The target was a bacterial host attachment protein.

Target sequence: MKTKTGLWIDHRKASILTINEKGEEMKEIVSDVEKQPRRSGDSPLKGSYESSQVPADNSRQRYFTRELNIYYDEVIACIRDAESILIFGPGEAKDELKKRLEGHHLGGRIVGIETVDKMTDGQIAAKIRQDFAE

Starting minibinder sequence: QLTIEELFRALYNWVVNNVLNYMNDDEGIDTMIDYFLERGSDDIEEDLAAMGVPEEDIEEFRREFFERQKALKKRIREEVIEKLEERRRRRAQ

Computed backbone of the complex, before any changes:
Amino acid sequence: MKTKTGLWIDHRKASILTINEKGEEMKEIVSDVEKQPRRSGDSPLKGSYESSQVPADNSRQRYFTRELNIYYDEVIACIRDAESILIFGPGEAKDELKKRLEGHHLGGRIVGIETVDKMTDGQIAAKIRQDFAE
Amino acid sequence: QLTIEELFRALYNWVVNNVLNYMNDDEGIDTMIDYFLERGSDDIEEDLAAMGVPEEDIEEFRREFFERQKALKKRIREEVIEKLEERRRRRAQ
């Protein structure tokens, strides 16, 4: 059996299931932007945080871009040996990954790309198994 | 308690503020907005669960976010660009 890989991806994490003759392996890759320490109360509903009056410089913006590029490269390193790749996700991260795979000459391995909402790891695994069995 | 419209108003304002805290110019703005929308929506679901909100109401928010995400991004993008330009004009004075 050839190696088959499916994943659910957004800008915060990727949930990857690899299927081969030995069985299945589920792996999670989390963006380093997501790993930054968060300020207390930094969520939409928990309310107050002070608006920054200090102008942002390019360092935070460059950090964000750098960490996302590293994240995509980690995902690609995990999936590049697969002969068939299925990509799922709710937004633009799946399309950004597809574009990077094409830049690595791996676009031909993509057998499907689909917009889906958030899913549990169990739901992700079940969908990947089902779609590859068809 | 909290209405769907109040949740999205909170999400909108929170994303605008976070994007402005990261950005000096509009390069990479679309990906930045996407990230904070994704993070903020997950944070809302977690907070609603912690408040004891029934799962079916959390699922309704999740469905509404999936449906509204593109329109929210468009509005957020317009406001962030406007505020970045205002910031630039103030610094030039």

Every structure and binding effect described here was computed rather than measured.

Introduced into the binder, tyrosine in place of Glu27 gave a lower predicted affinity than the starting design, which served as the initial reference. This loop position hydrogen-bonded to target Gln61 through its backbone with either side chain. Elsewhere, binder Tyr22 lost its backbone bond to that glutamine and binder Leu48 lost contact with target Leu45, suggesting that the ring disturbed the wider fit. The mutation was dropped.

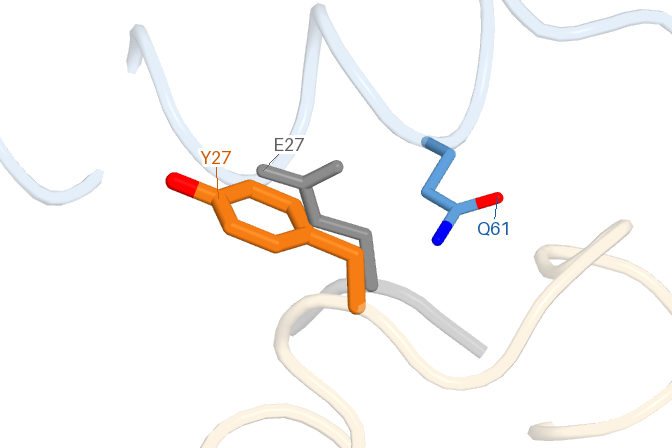
Tyrosine (orange, the new side chain) in place of binder Glu27 (gray, the old one), with target Gln61 (blue). Only one of the repeated predictions is pictured each time, with dashes for its possible hydrogen bonds; the text follows the consensus of the predictions, so the two can differ.

With phenylalanine in place of binder Arg91, the target was predicted to be bound about as well as by the reference. The arginine, late in helix 3, had rested against target Pro55, whereas the phenylalanine found no steady partner. That contact seemed dispensable, and the reference stood.

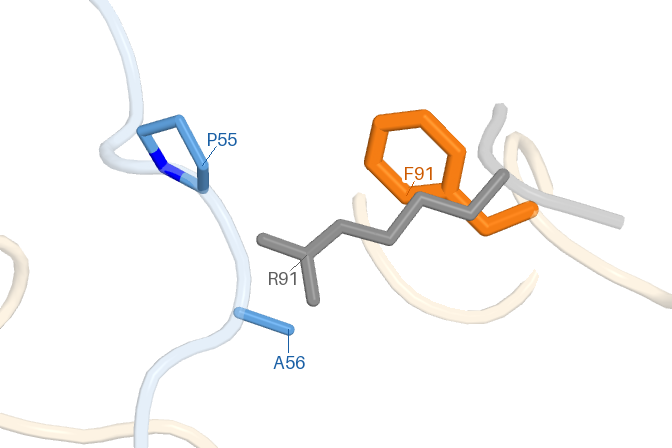
Phenylalanine in place of binder Arg91, with target Pro55 and Ala56.

Once valine was introduced in place of binder Leu2, the modelled interaction persisted essentially unaltered. Leucine had reached target Leu45 from the binder's opening loop, and the shorter valine did not hold that contact. Binder Leu7, Ile44 and Leu48 also met this target leucine, which may have cushioned the loss. The valine was not kept.

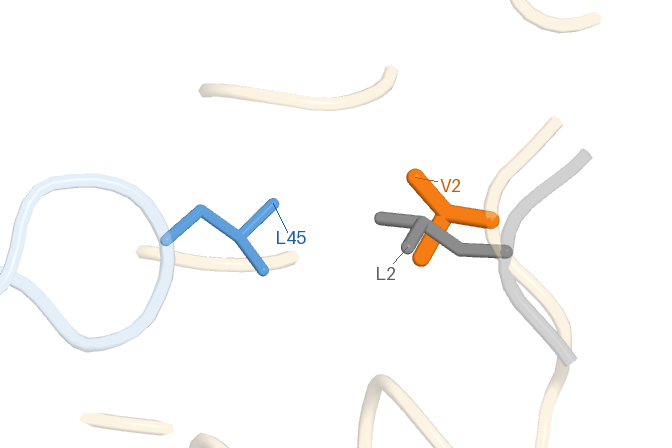
Valine in place of binder Leu2, with target Leu45.

In the model, tyrosine in place of Asn17 appeared to leave the binder no better or worse at binding. Both side chains lay against target Tyr49 from helix 1. Two aromatic rings can pack favorably, but this pairing brought no evident advantage, so asparagine stayed.

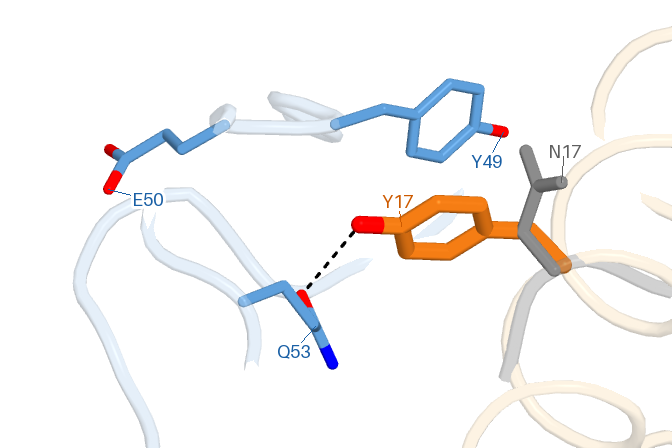
Tyrosine in place of binder Asn17, with target Tyr49, Glu50 and Gln53.

Asparagine in place of binder Tyr22 gave a severely compromised predicted affinity. From the end of helix 1, the tyrosine had packed against target Arg60 and Phe64 and shared a backbone hydrogen bond with target Gln61. The variant could not be placed reliably on the target, so its contacts were uncertain. A small amide probably could not replace the ring's broad packing surface, and the mutation was rejected.

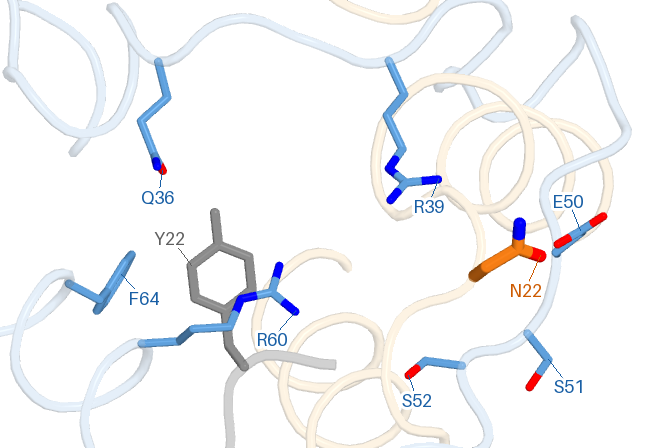
Asparagine in place of binder Tyr22, overlaid on the reference's pose, with target residues including Arg60 and Phe64.

Following a step that put tryptophan in place of binder Arg87, the target was expected to be bound about as well as before. The arginine in helix 3 had only grazed target Ala56, while the larger indole lay against target Val54 and Pro55. Binder Met23 and Asn24 gained hydrogen bonds to the backbone of target Ala56, but the asparagine lost its bond to target Asn58. The added contacts brought no net benefit, and the reference was retained.

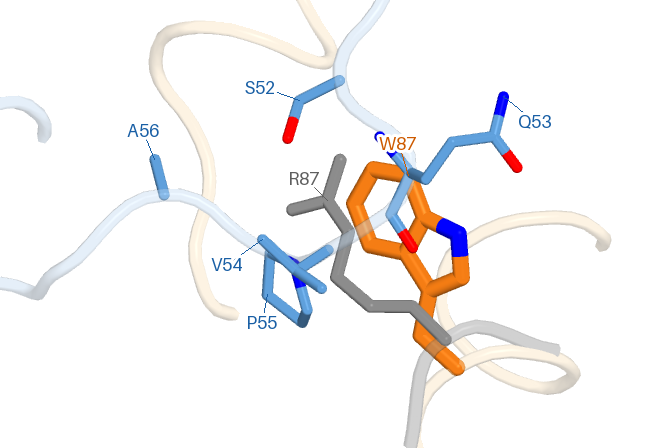
Tryptophan in place of binder Arg87, with target residues including Val54, Pro55 and Ala56.

Once leucine stood in place of binder Phe66, the computed interaction held at about the same strength. The ring in helix 3 had spanned target Pro90, Thr115, Val116 and Asp117, and leucine reached only the aspartate. Either this patch contributed little, or a new contact between binder Arg87 and target Val54 compensated. The mutation was not carried forward.

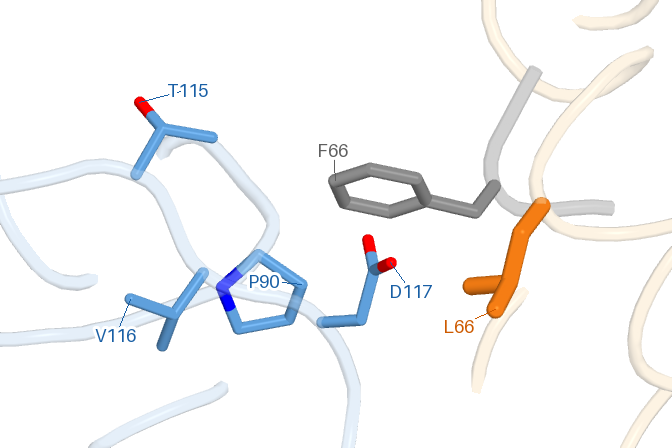
Leucine in place of binder Phe66, with target Pro90, Thr115, Val116 and Asp117.

Lysine in place of the same Phe66 appeared, in the model, to leave binding no better or worse. It exchanged the ring's broad contact for packing and a salt bridge with target Asp117, amid small shifts elsewhere. Since aromatic, aliphatic and charged side chains all fared alike, this position probably had little influence on affinity. Phenylalanine remained.

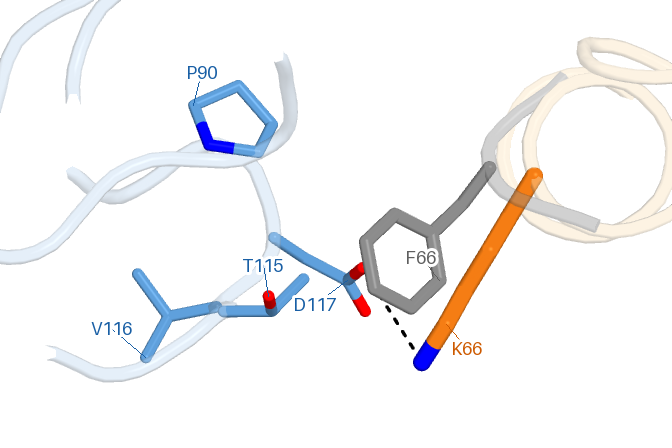
Lysine in place of binder Phe66, with target Pro90, Thr115, Val116 and Asp117.

Introduced into the binder's second helix, tyrosine in place of Met32 reduced the predicted affinity. It preserved methionine's contact with target Phe64 and added packing against target Gln61, with a hydrogen bond to that residue's backbone. However, binder Tyr22 and Asp25 both lost backbone bonds to the same glutamine. The rigid ring may have crowded an arrangement that flexible methionine accommodated, and it was discarded.

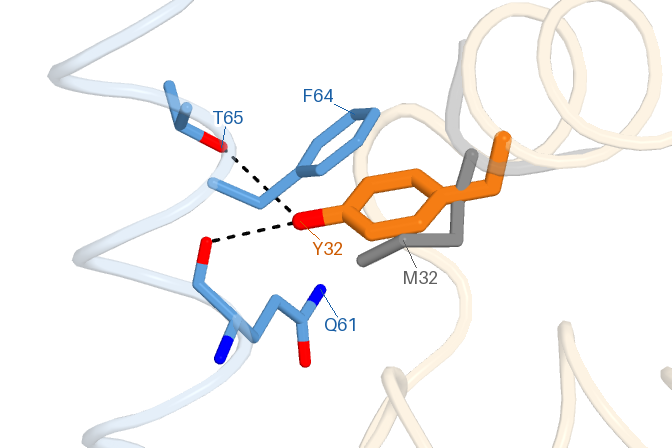
Tyrosine in place of binder Met32, with target Gln61, Phe64 and Thr65.

With glutamine in place of binder Asn18, the target was predicted to be bound better than by the reference. The asparagine in helix 1 had brushed target Asp42 and Tyr49, and glutamine, one methylene longer, brushed only the aspartate. Binder Arg87 also settled against target Val54, but that had happened in earlier steps without benefit, so the contacts did not explain the gain. This variant became the reference.

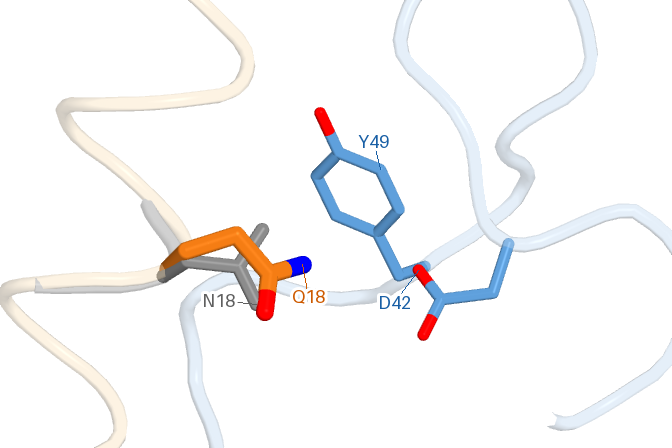
Glutamine in place of binder Asn18, with target Asp42 and Tyr49.

Once alanine was introduced in place of binder Asn24, the modelled interaction stayed level with the new reference. This loop residue gave up its contact with target Asp57 and its hydrogen bond to target Asn58, though it still touched the latter. Its backbone bond to target Gln61 survived, and the side-chain amide appeared expendable. The alanine was not adopted.

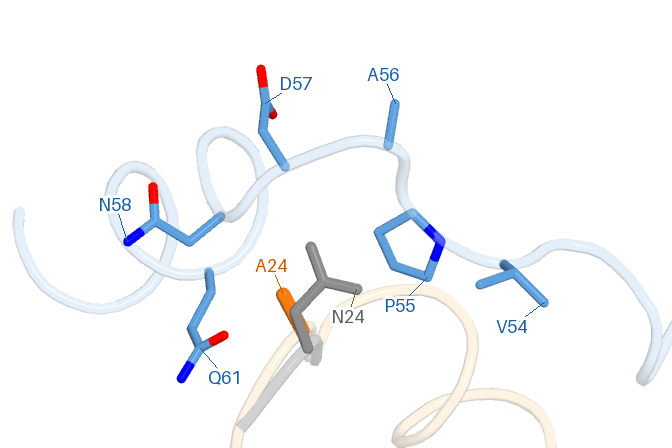
Alanine in place of binder Asn24, with target residues including Asp57, Asn58 and Gln61.

In the model, leucine in place of Arg62 seemed to make the binder neither stronger nor weaker. In this reference the arginine in helix 3 made only glancing contact with target Asp117, and so did leucine. There was apparently little for the charge to contribute, and the reference was unchanged.

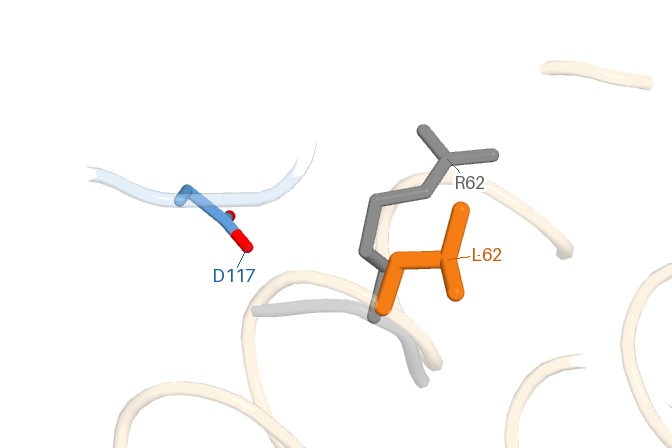
Leucine in place of binder Arg62, with target Asp117.

Leucine in place of binder Ile44 conserved the predicted affinity. Both isomers sat against target Pro44 and Leu45 from helix 2, suggesting that this nonpolar patch accepted either branching pattern. Isoleucine was kept.

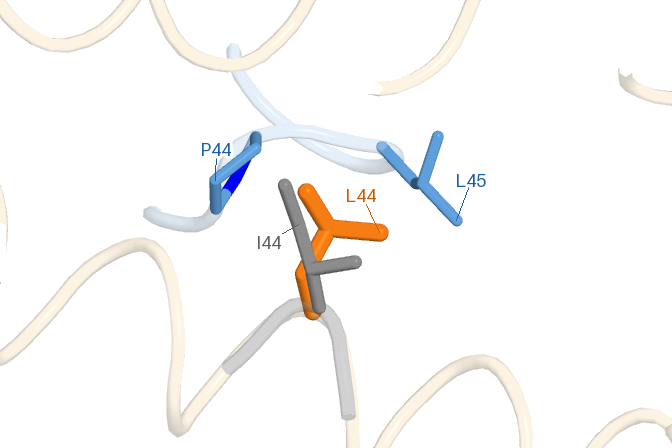
Leucine in place of binder Ile44, with target Pro44 and Leu45.

After a step that put alanine in place of binder Leu2, the target was expected to be held about as well as by the reference. Like valine, alanine made no lasting contact with target Leu45. Two neutral truncations suggested that this loop position was peripheral, and the reference again stood.

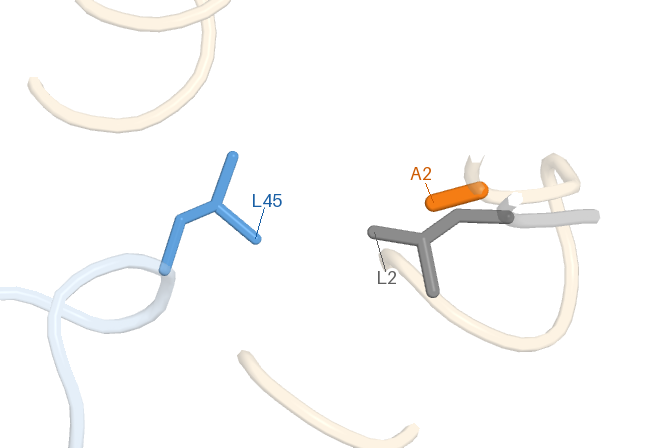
Alanine in place of binder Leu2, with target Leu45.

Once serine was introduced in place of binder Thr31, the predicted interaction strengthened. Threonine had pressed against target Phe64 and Leu68 from helix 2, whereas serine only skimmed those residues and target His11 and Glu96. The new contacts centered on target Glu34, which gained packing from binder Tyr22 and Phe36 and a salt bridge from binder Arg39. Removing a methyl group may have let the helix settle toward that glutamate. The design carrying Gln18 and Ser31 became the reference.

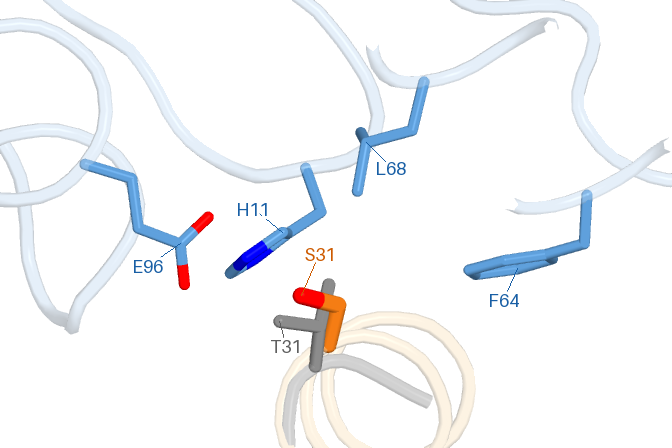
Serine in place of binder Thr31, with target His11, Phe64, Leu68 and Glu96.

In the model, asparagine in place of Gly28 appeared to leave the binder worse at binding. The loop glycine had no steady partner, and asparagine added a hydrogen bond to target Thr65. Yet binder Tyr22 and Phe36 lost their packing against target Glu34, and the tyrosine also lost a hydrogen bond to target Arg60. Glycine's small size or backbone freedom may have supported those contacts, and it was retained.

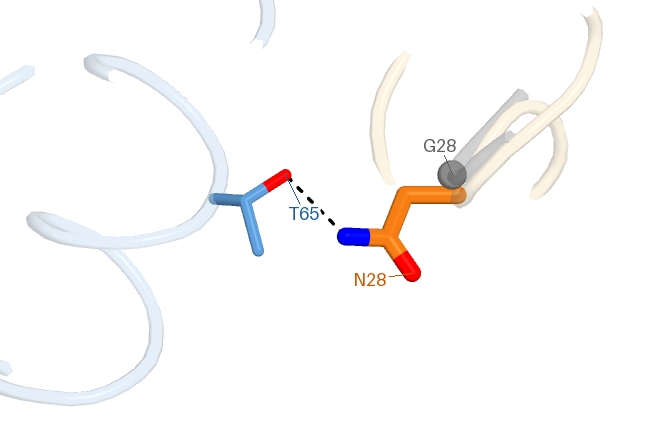
Asparagine in place of binder Gly28, with target Thr65.

Introduced into the same binder loop, leucine in place of Met23 gave about the same computed affinity. Either side chain leaned on target Gln61. Gains elsewhere, including a hydrogen bond from binder Gln18 to target Asp42, made no clear difference, so methionine stayed.

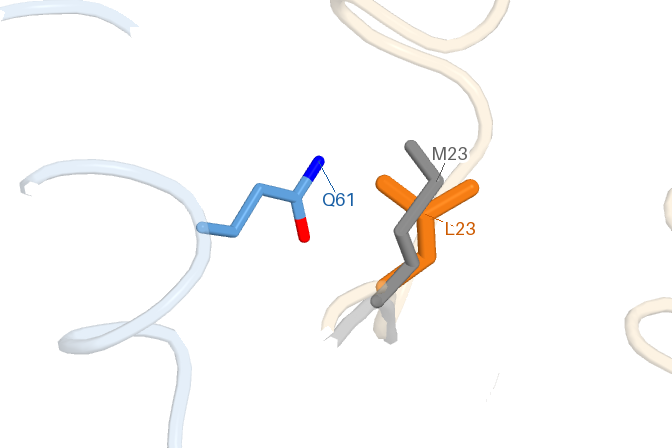
Leucine in place of binder Met23, with target Gln61.

With asparagine in place of binder Tyr22, now alongside Gln18 and Ser31, the target was predicted to be bound worse than by the reference. Here tyrosine had packed against target Glu34 and Arg60 and hydrogen-bonded to the arginine, while asparagine made only faint contact with target Ala56, Arg60 and Gln61. Binder Phe36 and Arg39 also lost their hold on target Glu34. A penalty in both backgrounds pointed to the tyrosine as an anchor, and the mutation was rejected.

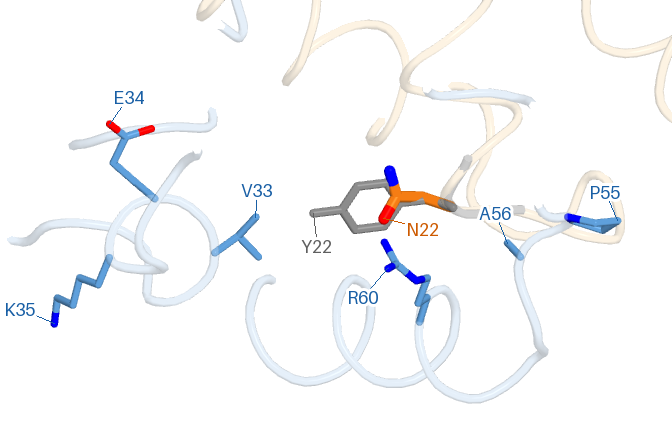
Asparagine in place of binder Tyr22, with target residues including Glu34, Ala56 and Arg60.

The best design overall carried glutamine in place of Asn18 and serine in place of Thr31. It was predicted to bind better than the starting design, and its interface was modelled with confidence.

Final sequence: QLTIEELFRALYNWVVNQVLNYMNDDEGIDSMIDYFLERGSDDIEEDLAAMGVPEEDIEEFRREFFERQKALKKRIREEVIEKLEERRRRRAQ

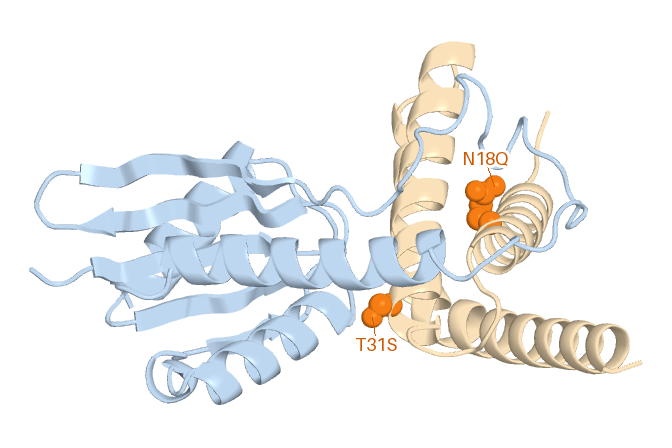
The whole final complex, with the target in pale blue, the binder in pale orange and the side chains that differ from the start as orange spheres.

For this target, the predictions favored a binder with tyrosine at position 22, against target Glu34 and Arg60, followed by a loop whose backbone hydrogen-bonded to target Gln61. Nearby in the binder, they preferred small or flexible residues: glycine over asparagine at 28, serine over threonine at 31, and methionine over tyrosine at 32, beside target Phe64. They also favored glutamine at binder position 18, for no clear structural reason.

Much of the remaining modelled interface rested on residues that were never varied, so their importance was inferred from contacts alone. Binder Tyr35, Phe36 and Arg39 gathered around target Glu34, binder Glu38 hydrogen-bonded to target His11, and binder Trp14 to target Asp42. The binder's acidic Asp42 and Glu45 paired with target Lys118, and its nonpolar Leu7 and Leu48 covered target Leu45.

Binder position 44 accepted either leucine or isoleucine, and positions 2, 17, 23, 24, 62, 66, 87 and 91 tolerated the mutations tried without gain. The predictions disfavored shrinking binder Tyr22 to asparagine and adding bulk at binder positions 27, 28 or 32, where even a new hydrogen bond came with the loss of contacts elsewhere.